# Reading a Helical Minibinder Against Ribose-5-Phosphate Isomerase

## The starting design and how it sits

The target is ribose-5-phosphate isomerase from a Clostridiaceae bacterium, an enzyme that interconverts two sugar phosphates; the chain used here may be only one domain of it. The binder is a small helical protein. Everything below is computed, structures and outcomes alike: the verdicts come from a model's own scoring of the interface, and nothing was measured.

Target sequence: MSIEEKYELIIRAICEVKGIEKDDIFTILKDNNCKYLLFLMMRKYKCNYTDRVKEKLNINNNRTINTNLKKAKEKFLINRDFRETYFEISNLVQNEIKKTGEKIS

Starting design: SSEARRLRVLELMAADFFAFIAKKLARSSSGDDDDDDDVDDLIDDFSEIFDDFLLDLSRNSPGGRYAIYVARMVKRRLRRFKELRRRARRRRRR

A model of the two together, with the target as the first chain:
Amino acid sequence: MSIEEKYELIIRAICEVKGIEKDDIFTILKDNNCKYLLFLMMRKYKCNYTDRVKEKLNINNNRTINTNLKKAKEKFLINRDFRETYFEISNLVQNEIKKTGEKIS
Amino acid sequence: SSEARRLRVLELMAADFFAFIAKKLARSSSGDDDDDDDVDDLIDDFSEIFDDFLLDLSRNSPGGRYAIYVARMVKRRLRRFKELRRRARRRRRR
Repeated sequence: MSIEEKYELIIRAICEVKGIEKDDIFTILKDNNCKYLLFLMMRKYKCNYTDRVKEKLNINNNRTINTNLKKAKEKFLINRDFRETYFEISNLVQNEIKKTGEKIS
Repeated sequence: SSEARRLRVLELMAADFFAFIAKKLARSSSGDDDDDDDVDDLIDDFSEIFDDFLLDLSRNSPGGRYAIYVARMVKRRLRRFKELRRRARRRRRR
């Protein structure tokens, strides 16, 4: 699965669980909880920050990534509702990856 | 003491997570292996994120050794919990 395919899958899963219009990256980036979920999913599925991904996320440097990821990890450890949302998103992404891997050549 | 408070916070985080996992497992009474794998995956994610938090804490705290001790204890409990789940699933299938 390509980096761009992982990125798009993660965005769709967040939008679906949070009730955000499909692929509305701008609403995700405005809400800290959605943004933190995005950084955690990027980490979990090893979705690298290519130049194109950084452009879509309006990220200028890796310090921004590391700072948000640290905050996201802290939120995950302390907040039950955030963990619930994380679990729902992770399950959706994993199910889609499983569907892709089950295709017969 | 600052160290004692930090250790209590770490223990509360772990206890809170175990309560959260217990609720997920109670709802997954069907024996569906996909649901069990999802919960095991979440346990692994918590363990990794908890490790990262402890590393950051140890850098910023003279009492970092106590944080490492609590982390090892929490991880041991998580592994045992997953093992007990696997044994229970095998018994249900028979």

Two binder helices make the interface. On helix 1, M13 rests on the target's L77 and I78, D16 forms salt bridges with the target's R80 and R83, F17 and F20 lie against R83, and K24 pairs with E84. Helix 2 is rich in acids: D41, D45, E48 and D52 face the target's K44, R43 and K73. Between them, L42, F46, I49, F50 and F53 cover a greasy patch that includes the target's F76, L77 and F87. Binder helix 3 makes no steady contact.

In each round, mutations are made to the template, the best design so far. Try to guess each outcome once the mutations are named.

## Helix 1 aromatics and the middle of helix 2

Round 1 is F17I/D56L. In the template, F17 packs against the target's R83, while D56, on helix 2, has no steady contact. The modelled interface deteriorates, and the template stays as it was. I17 only grazes the target's L77, whereas L56 settles on K70. L42 also loses F76 and Y86, and F46 trades L77 for R83. A likely factor is that isoleucine lacks the flat aromatic ring that phenylalanine lays against R83, though the two mutations can't be separated.

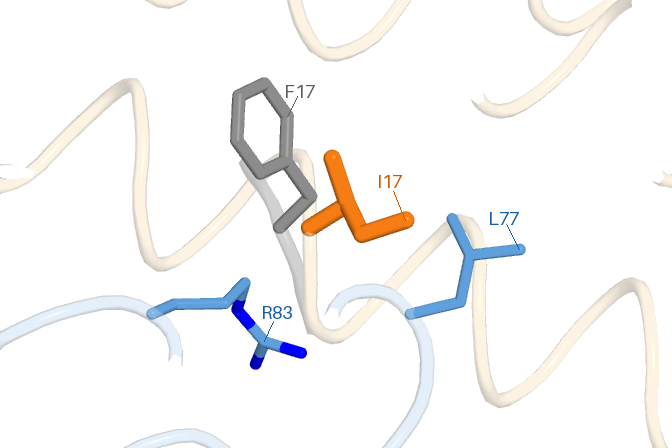
F17I on binder helix 1, with the old side chain in gray, the new one in orange, and the target's L77 and R83 in blue. Dashes in these pictures mark polar contacts in a single prediction; a bond that most other predictions lack is treated as absent in the text.

Round 2 pairs F17Y with F53I. F17 again starts on the target's R83, and F53 packs on E74 and L77. This combination is predicted to impair binding severely, so the template is kept. Y17 still lies on R83, and I53 keeps L77 but swaps E74 for K73. D56 even gains a salt bridge with K70. These contacts look too similar to the old ones to explain so large a drop.

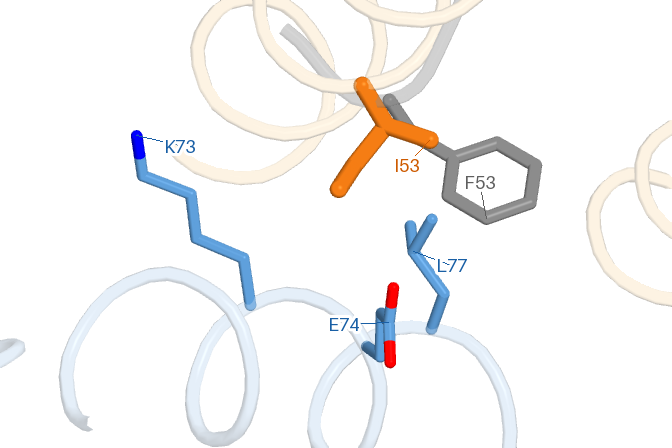
F53I on binder helix 2, beside the target's K73, E74 and L77.

Round 3 is L42Q/R59K. L42 packs on the target's F76, Y86 and F87; R59 has no steady contact. Computed binding goes down, and neither mutation is carried forward. Q42 holds on to F87 alone, and K59 still touches nothing. V9 reaches I78 and F46 reaches R83, but K24 and D38 both leave F87, and D38 leaves N91 too. One plausible cost is a polar side chain replacing a greasy one among aromatic residues.

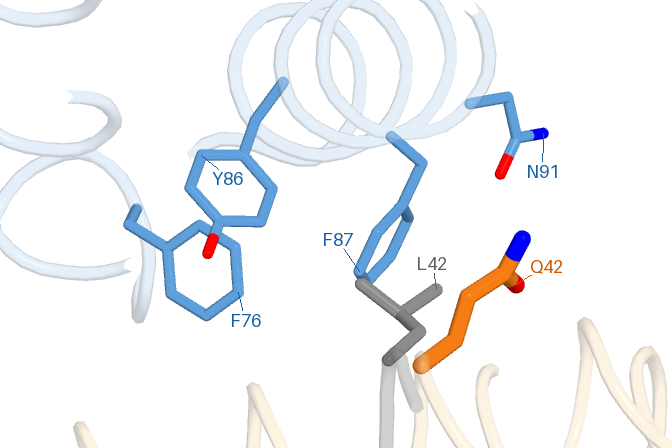
L42Q on binder helix 2, near the target's F76, Y86, F87 and N91.

## The R80, R83 and E84 edge

Round 4 brings D16T/F20W. D16 packs on the target's R80 and forms salt bridges with R80 and R83; F20 packs on R83 and E84. The double mutant is expected to be a weaker binder, and the template stands. W20 actually gains ground, covering R80, R83, E84 and F87 with a hydrogen bond to E84. T16, however, merely brushes L77 and R83. Threonine has no negative charge to offer the two arginines, which may outweigh what tryptophan adds.

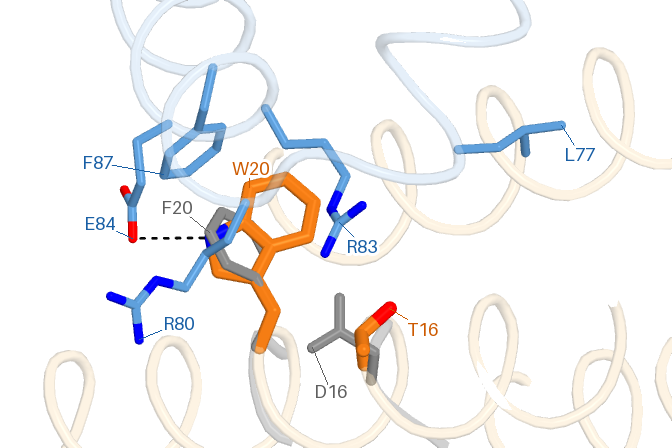
D16T and F20W on binder helix 1, facing the target's L77, R80, R83, E84 and F87.

Round 5 is D16Y/F20H/D52W. D16 and F20 make the contacts just described, while D52 forms salt bridges with the target's R43 and K73 and packs on K73. The modelled interface deteriorates badly, leaving the template unchanged. The model doesn't place the new side chains with confidence, so their contacts can't be read. Two acids that faced basic residues are gone, which probably hurts, but the share of each mutation is unknown.

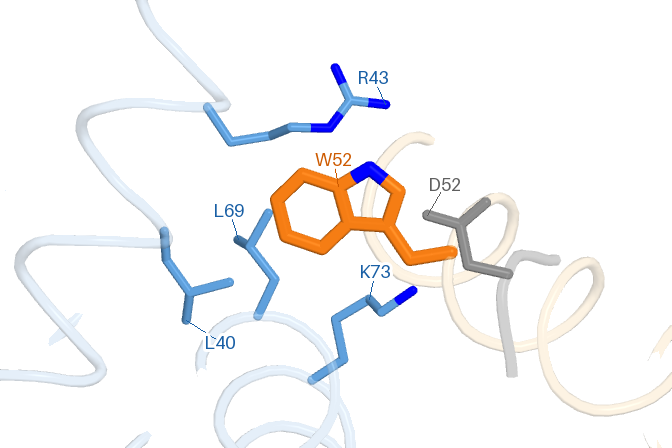
D52W on binder helix 2, near the target's L40, R43, L69 and K73.

Round 6 combines A19R with L42I. A19 just skims the target's R80, and L42 sits on F76, Y86 and F87. The pair is expected to hurt binding, and the template remains. R19 finds no steady partner, and I42 keeps only F87. D45 now reaches F87, but K24 and D38 leave it, and F20 leaves R83. An added positive charge near the target's R80 and R83 may be unwelcome, though the lost contacts at position 42 could matter as much.

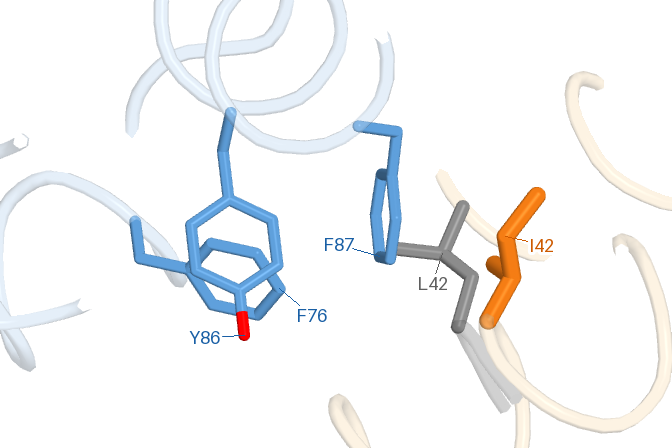
L42I on binder helix 2, against the target's F76, Y86 and F87.

Round 7 is F20T/V39I. F20 packs on the target's R83 and E84; V39 lightly touches F87. Computed binding falls, so the template carries on unaltered. T20 does little more than graze R80, and I39 has no steady contact. Nearby, K24 leaves F87 and L42 leaves F76 and Y86, while F46 picks up R83. The small, partly polar threonine probably can't fill the space the phenylalanine ring occupied.

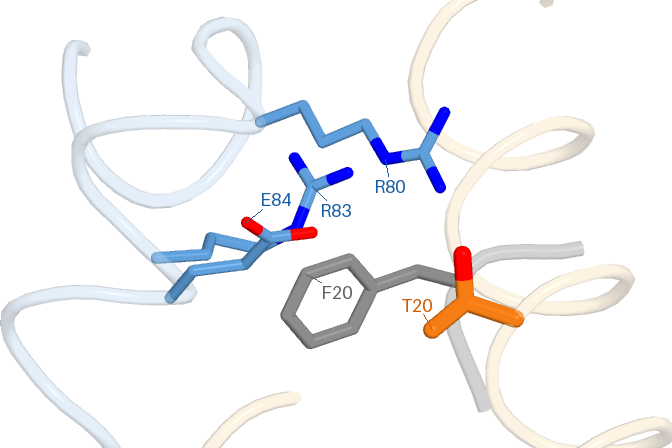
F20T on binder helix 1, beside the target's R80, R83 and E84.

Round 8 is D16Y/D38L/D45I, removing three acids. D16 serves the target's R80 and R83, D38 packs on F87 and N91, and D45 forms a salt bridge with K44 and a hydrogen bond to Y86, packing on both. The triple mutant is predicted to impair binding greatly, and the template is retained. The binder also settles in a different pose: Y16 has no steady contact, L38 lies on R83 and F87, and I45 lies on R43, K73 and F76. Losing negative charge against a basic surface is a reasonable suspect, but the shifted pose blurs any closer comparison.

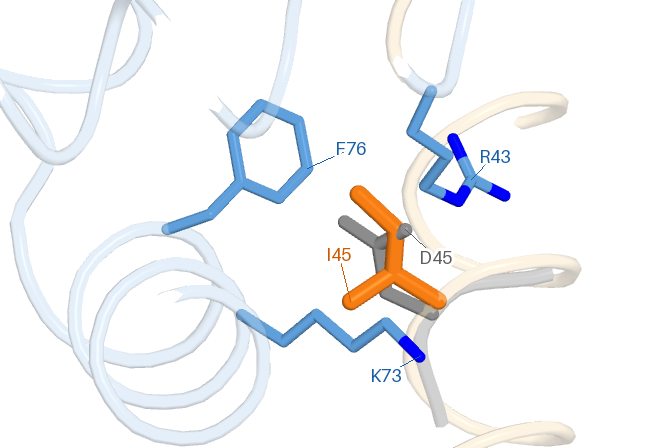
D45I on binder helix 2, with the old binder laid onto the new pose and the target's R43, K73 and F76 shown.

Round 9 is A19G/K23I/F50Y. A19 skims the target's R80, K23 has no steady contact, and F50 packs on L77. The modelled interface is essentially unchanged, so the template stays. G19 still skims R80, I23 now does too, and Y50 remains on L77. D16 gains a hydrogen bond from its backbone to R80. Tyrosine keeps an aromatic ring at position 50, which may be why L77 remains covered.

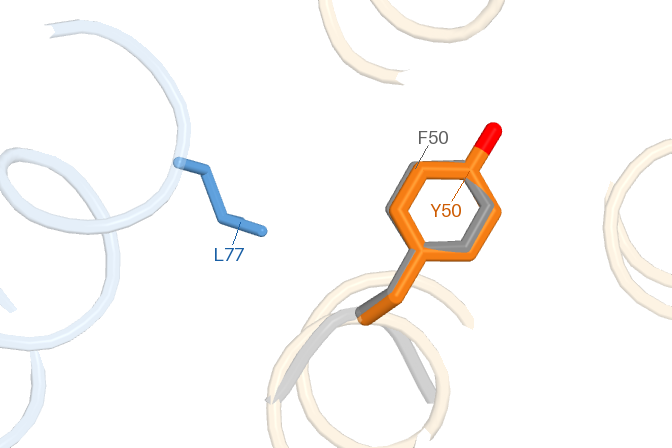
F50Y on binder helix 2, against the target's L77.

## Position 13 and the L77 to N79 stretch

Round 10 is M13N/L42Q. M13 packs on the target's L77 and I78, and L42 on F76, Y86 and F87. This time the modelled interface improves, and M13N/L42Q becomes the new template. N13 still packs on L77 and I78, and its side chain adds hydrogen bonds to the backbone of I78 and N79. R6 forms a salt bridge with E74, V9 reaches I78 and L10 reaches L77. In exchange, Q42 keeps only F87, F20 leaves R83 and E84, and K24 loses its salt bridge with E84. Asparagine's polar amide can satisfy backbone groups in a way methionine's side chain can't, which may help. L42Q went down alongside R59K in round 3, a hint in favor of M13N, but no round tests either mutation alone.

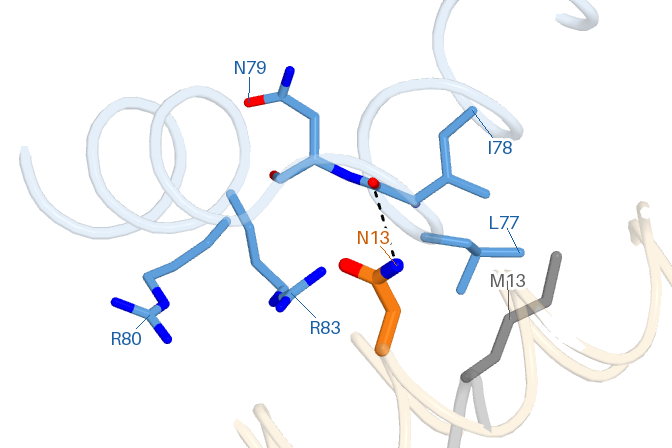
M13N on binder helix 1, near the target's L77, I78, N79, R80 and R83.

Round 11 is D16N/F17H. In the new template, D16 still forms salt bridges with the target's R80 and R83, and F17 now packs on F87. Computed binding goes down steeply, and the template is kept. N16 has no steady contact. H17 packs on R83 and hydrogen-bonds to it, but gives up F87; F20 gains R80, and N13 loses its bond to the backbone of N79. Asparagine is close to aspartate in size but carries no charge, so the lost pairing with two arginines is a likely part of the cost.

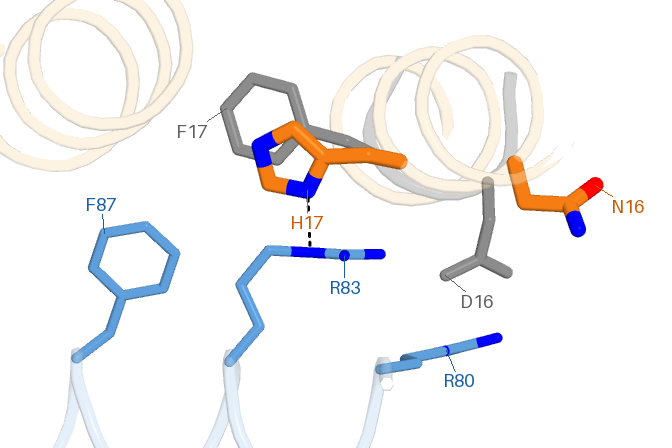
D16N and F17H on binder helix 1, facing the target's R80, R83 and F87.

Round 12 is R6L/F17L/F53Y. R6 forms a salt bridge with the target's E74, F17 packs on F87, and F53 packs on E74 and L77. The triple mutant is expected to be a much weaker binder, and the template holds. Y53 does well on paper, packing on K73, E74 and L77 with a hydrogen bond to E74. L6 packs on E74 and I78, and L10 gains I78. But L17 only brushes R83, D16 loses its salt bridges with R80 and R83, and N13 loses N79. The lost charge pairs probably weigh more than the new packing.

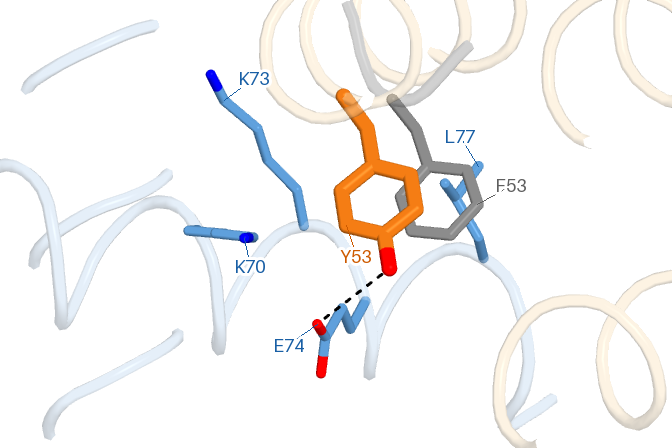
F53Y on binder helix 2, beside the target's K70, K73, E74 and L77.

Round 13 is D38E/F50Y. D38 now only brushes the target's N91, and F50 packs on L77. Computed binding holds level, and neither mutation is adopted. E38 packs on N91 and hydrogen-bonds to it, while Y50 stays on L77. Against that, N13 loses its bond to the backbone of N79 and D52 no longer packs on K73. Gains and losses may simply offset each other.

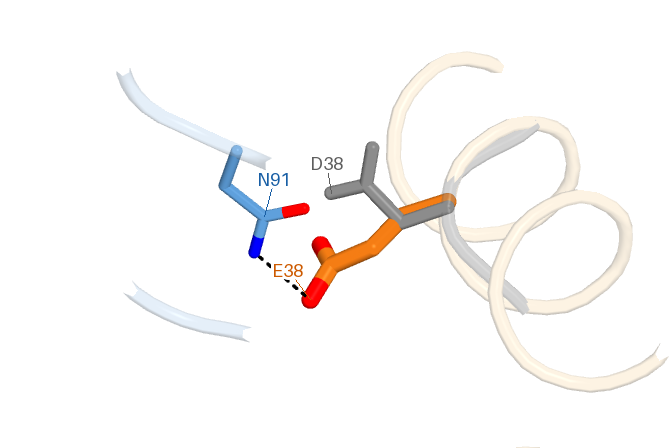
D38E on binder helix 2, near the target's N91.

## Helix 2 from K73 to N95

Round 14 is I49F/D52E. I49 packs on the target's K73, F76 and L77; D52 packs on K73 and forms salt bridges with R43 and K73. The change is predicted to improve binding, and I49F/D52E joins the template. F49 keeps its old neighbors and adds L40 and Y86, while E52 preserves every contact D52 had. F50 does lose L77. The larger aromatic ring probably covers more of the greasy patch, and glutamate keeps the negative charge, though the two aren't tested apart.

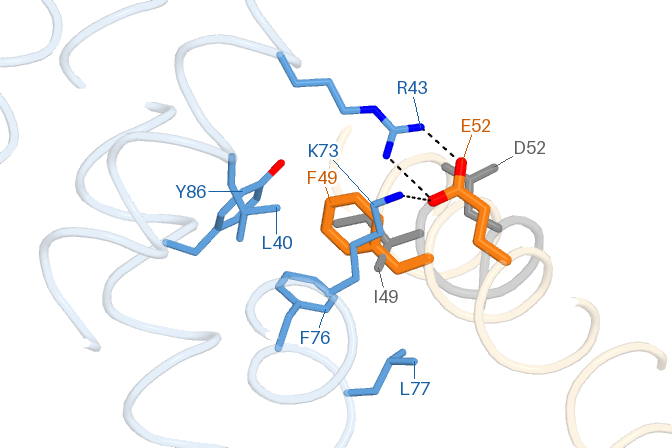
I49F and D52E on binder helix 2, against the target's L40, R43, K73, F76, L77 and Y86.

Round 15 is D34N/D38Q/F53R. D34 has no steady contact, D38 slightly touches the target's N91, and F53 packs on L77. The triple mutant is expected to be a stronger binder, and it becomes the template. N34 hydrogen-bonds to N95; Q38 does the same and packs on N91. R53 packs on E74 and L77 and forms a salt bridge with E74, taking over from R6, which loses its own. F20 regains E84 and F50 regains L77, while N13 loses the backbone of N79 and E52 loses R43. Opposite charges at R53 and E74 offer a simple partial reason, but credit can't be divided among the three.

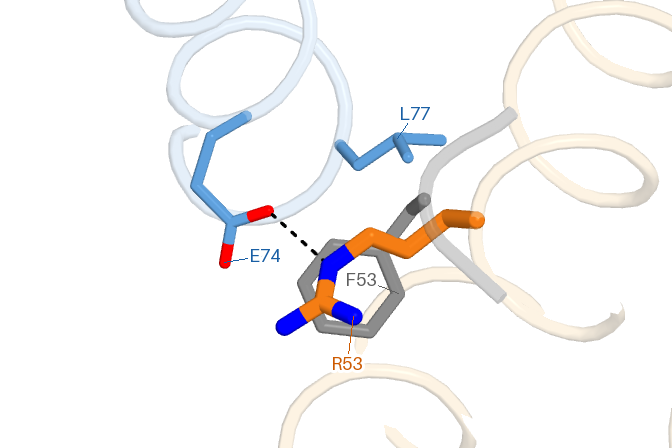
F53R on binder helix 2, beside the target's E74 and L77.

## Away from the contact surface, and position 20 again

Round 16 is L55D/R80K/F81W, all in the binder: position 55 is on helix 2, and 80 and 81 are on helix 3. None has a steady target contact. The modelled interface deteriorates, and the template is untouched. The new side chains don't reach the target either. N34 switches its hydrogen bond from the target's N95 to K98, and E52 regains R43. The contacts don't account for the drop.

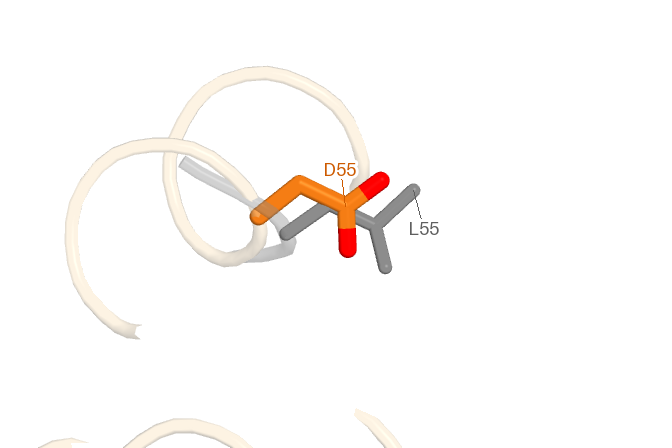
L55D on binder helix 2, with no target residue close enough to be drawn.

Round 17 is F20V/D56E. F20 packs on the target's E84 and F87, and D56 has no steady contact. The pair is predicted to impair binding, and the template stays. V20 barely reaches R80 and E84. E56 does form a salt bridge with K70, K24 regains E84, N34 bonds to K98 and D45 packs on K44. Yet N13 loses a hydrogen bond to R83, D16 stops packing on R80, and R53 stops packing on E74. Valine is smaller and has no ring, so it probably leaves this edge poorly covered.

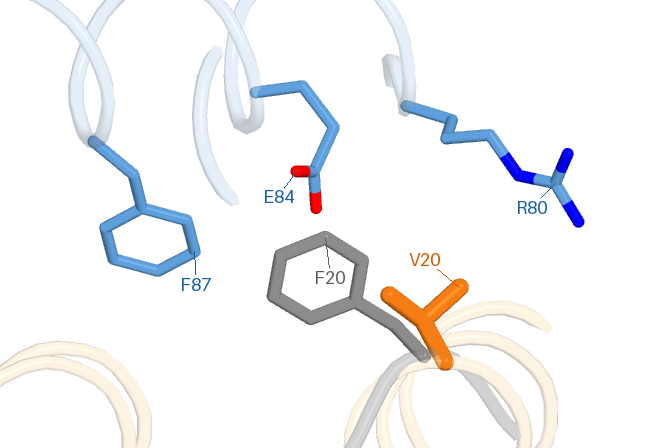
F20V on binder helix 1, made together with D56E, near the target's R80, E84 and F87.

Round 18 is F20V/K75R. F20 starts from the same contacts, and the binder's K75, on helix 3, has none. Computed binding goes down, and the template is kept. V20 again just grazes R80 and E84, and R75 still touches nothing. K24 regains E84, N34 bonds to K98 and D45 packs on K44, but F49 loses L40. Since F20V is the mutation shared with the previous round, the smaller side chain is a natural suspect, though it is never tested alone.

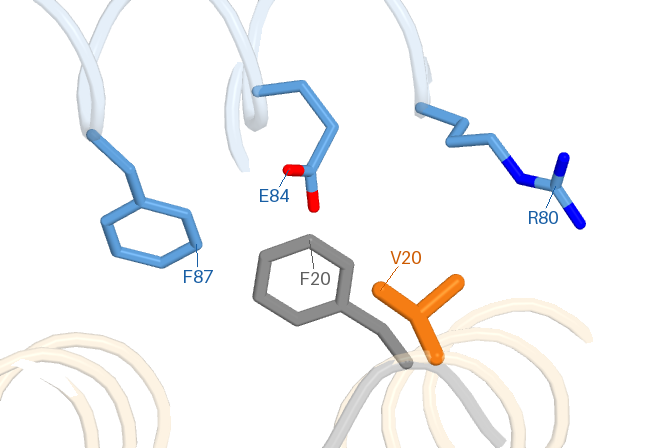
F20V on binder helix 1, made together with K75R, near the target's R80, E84 and F87.

The best design overall is therefore the template set in round 15, carrying M13N/D34N/D38Q/L42Q/I49F/D52E/F53R. It is predicted to bind far more strongly than the starting design.

Final design: SSEARRLRVLELNAADFFAFIAKKLARSSSGDDNDDDQVDDQIDDFSEFFDERLLDLSRNSPGGRYAIYVARMVKRRLRRFKELRRRARRRRRR

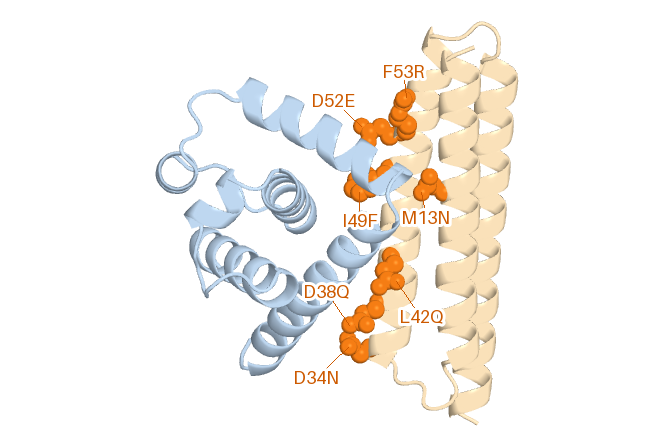
The whole final complex, with the target in pale blue, the binder in pale orange, and the side chains that differ from the start as orange spheres.

## What this target wants from a binder

The predictions favor a binder that matches this surface's charges and covers its greasy center with aromatic rings. On helix 1, position 16 seems to need a negative charge for the target's R80 and R83: threonine, tyrosine and asparagine all appear in rounds that went down. Positions 17 and 20 favor phenylalanine, since every replacement tried there came with a loss, even tryptophan at 20 with its added contacts. Those mutations always had partners, so the case is consistent rather than proven. Asparagine at 13 suits the L77 to N79 stretch.

On helix 2, acids at 41, 45, 48 and 52 answer the target's K44, R43 and K73. Glutamate at 52 fits that pattern; isoleucine at 45 and tryptophan at 52 appear in rounds with large losses. Phenylalanine at 49 covers the greasy patch, and position 50 tolerates either phenylalanine or tyrosine. Arginine at 53 answers E74, whereas isoleucine and tyrosine there accompanied large drops. Amide side chains at 34 and 38 suit N91 and N95. Glutamine at 42 belongs to the best design, but its own effect remains unclear.

What to avoid is removing acids that face the target's basic residues, or shrinking the helix 1 aromatics. New contacts alone are also a poor guide: reaching K70 from position 56 never came with a predicted gain.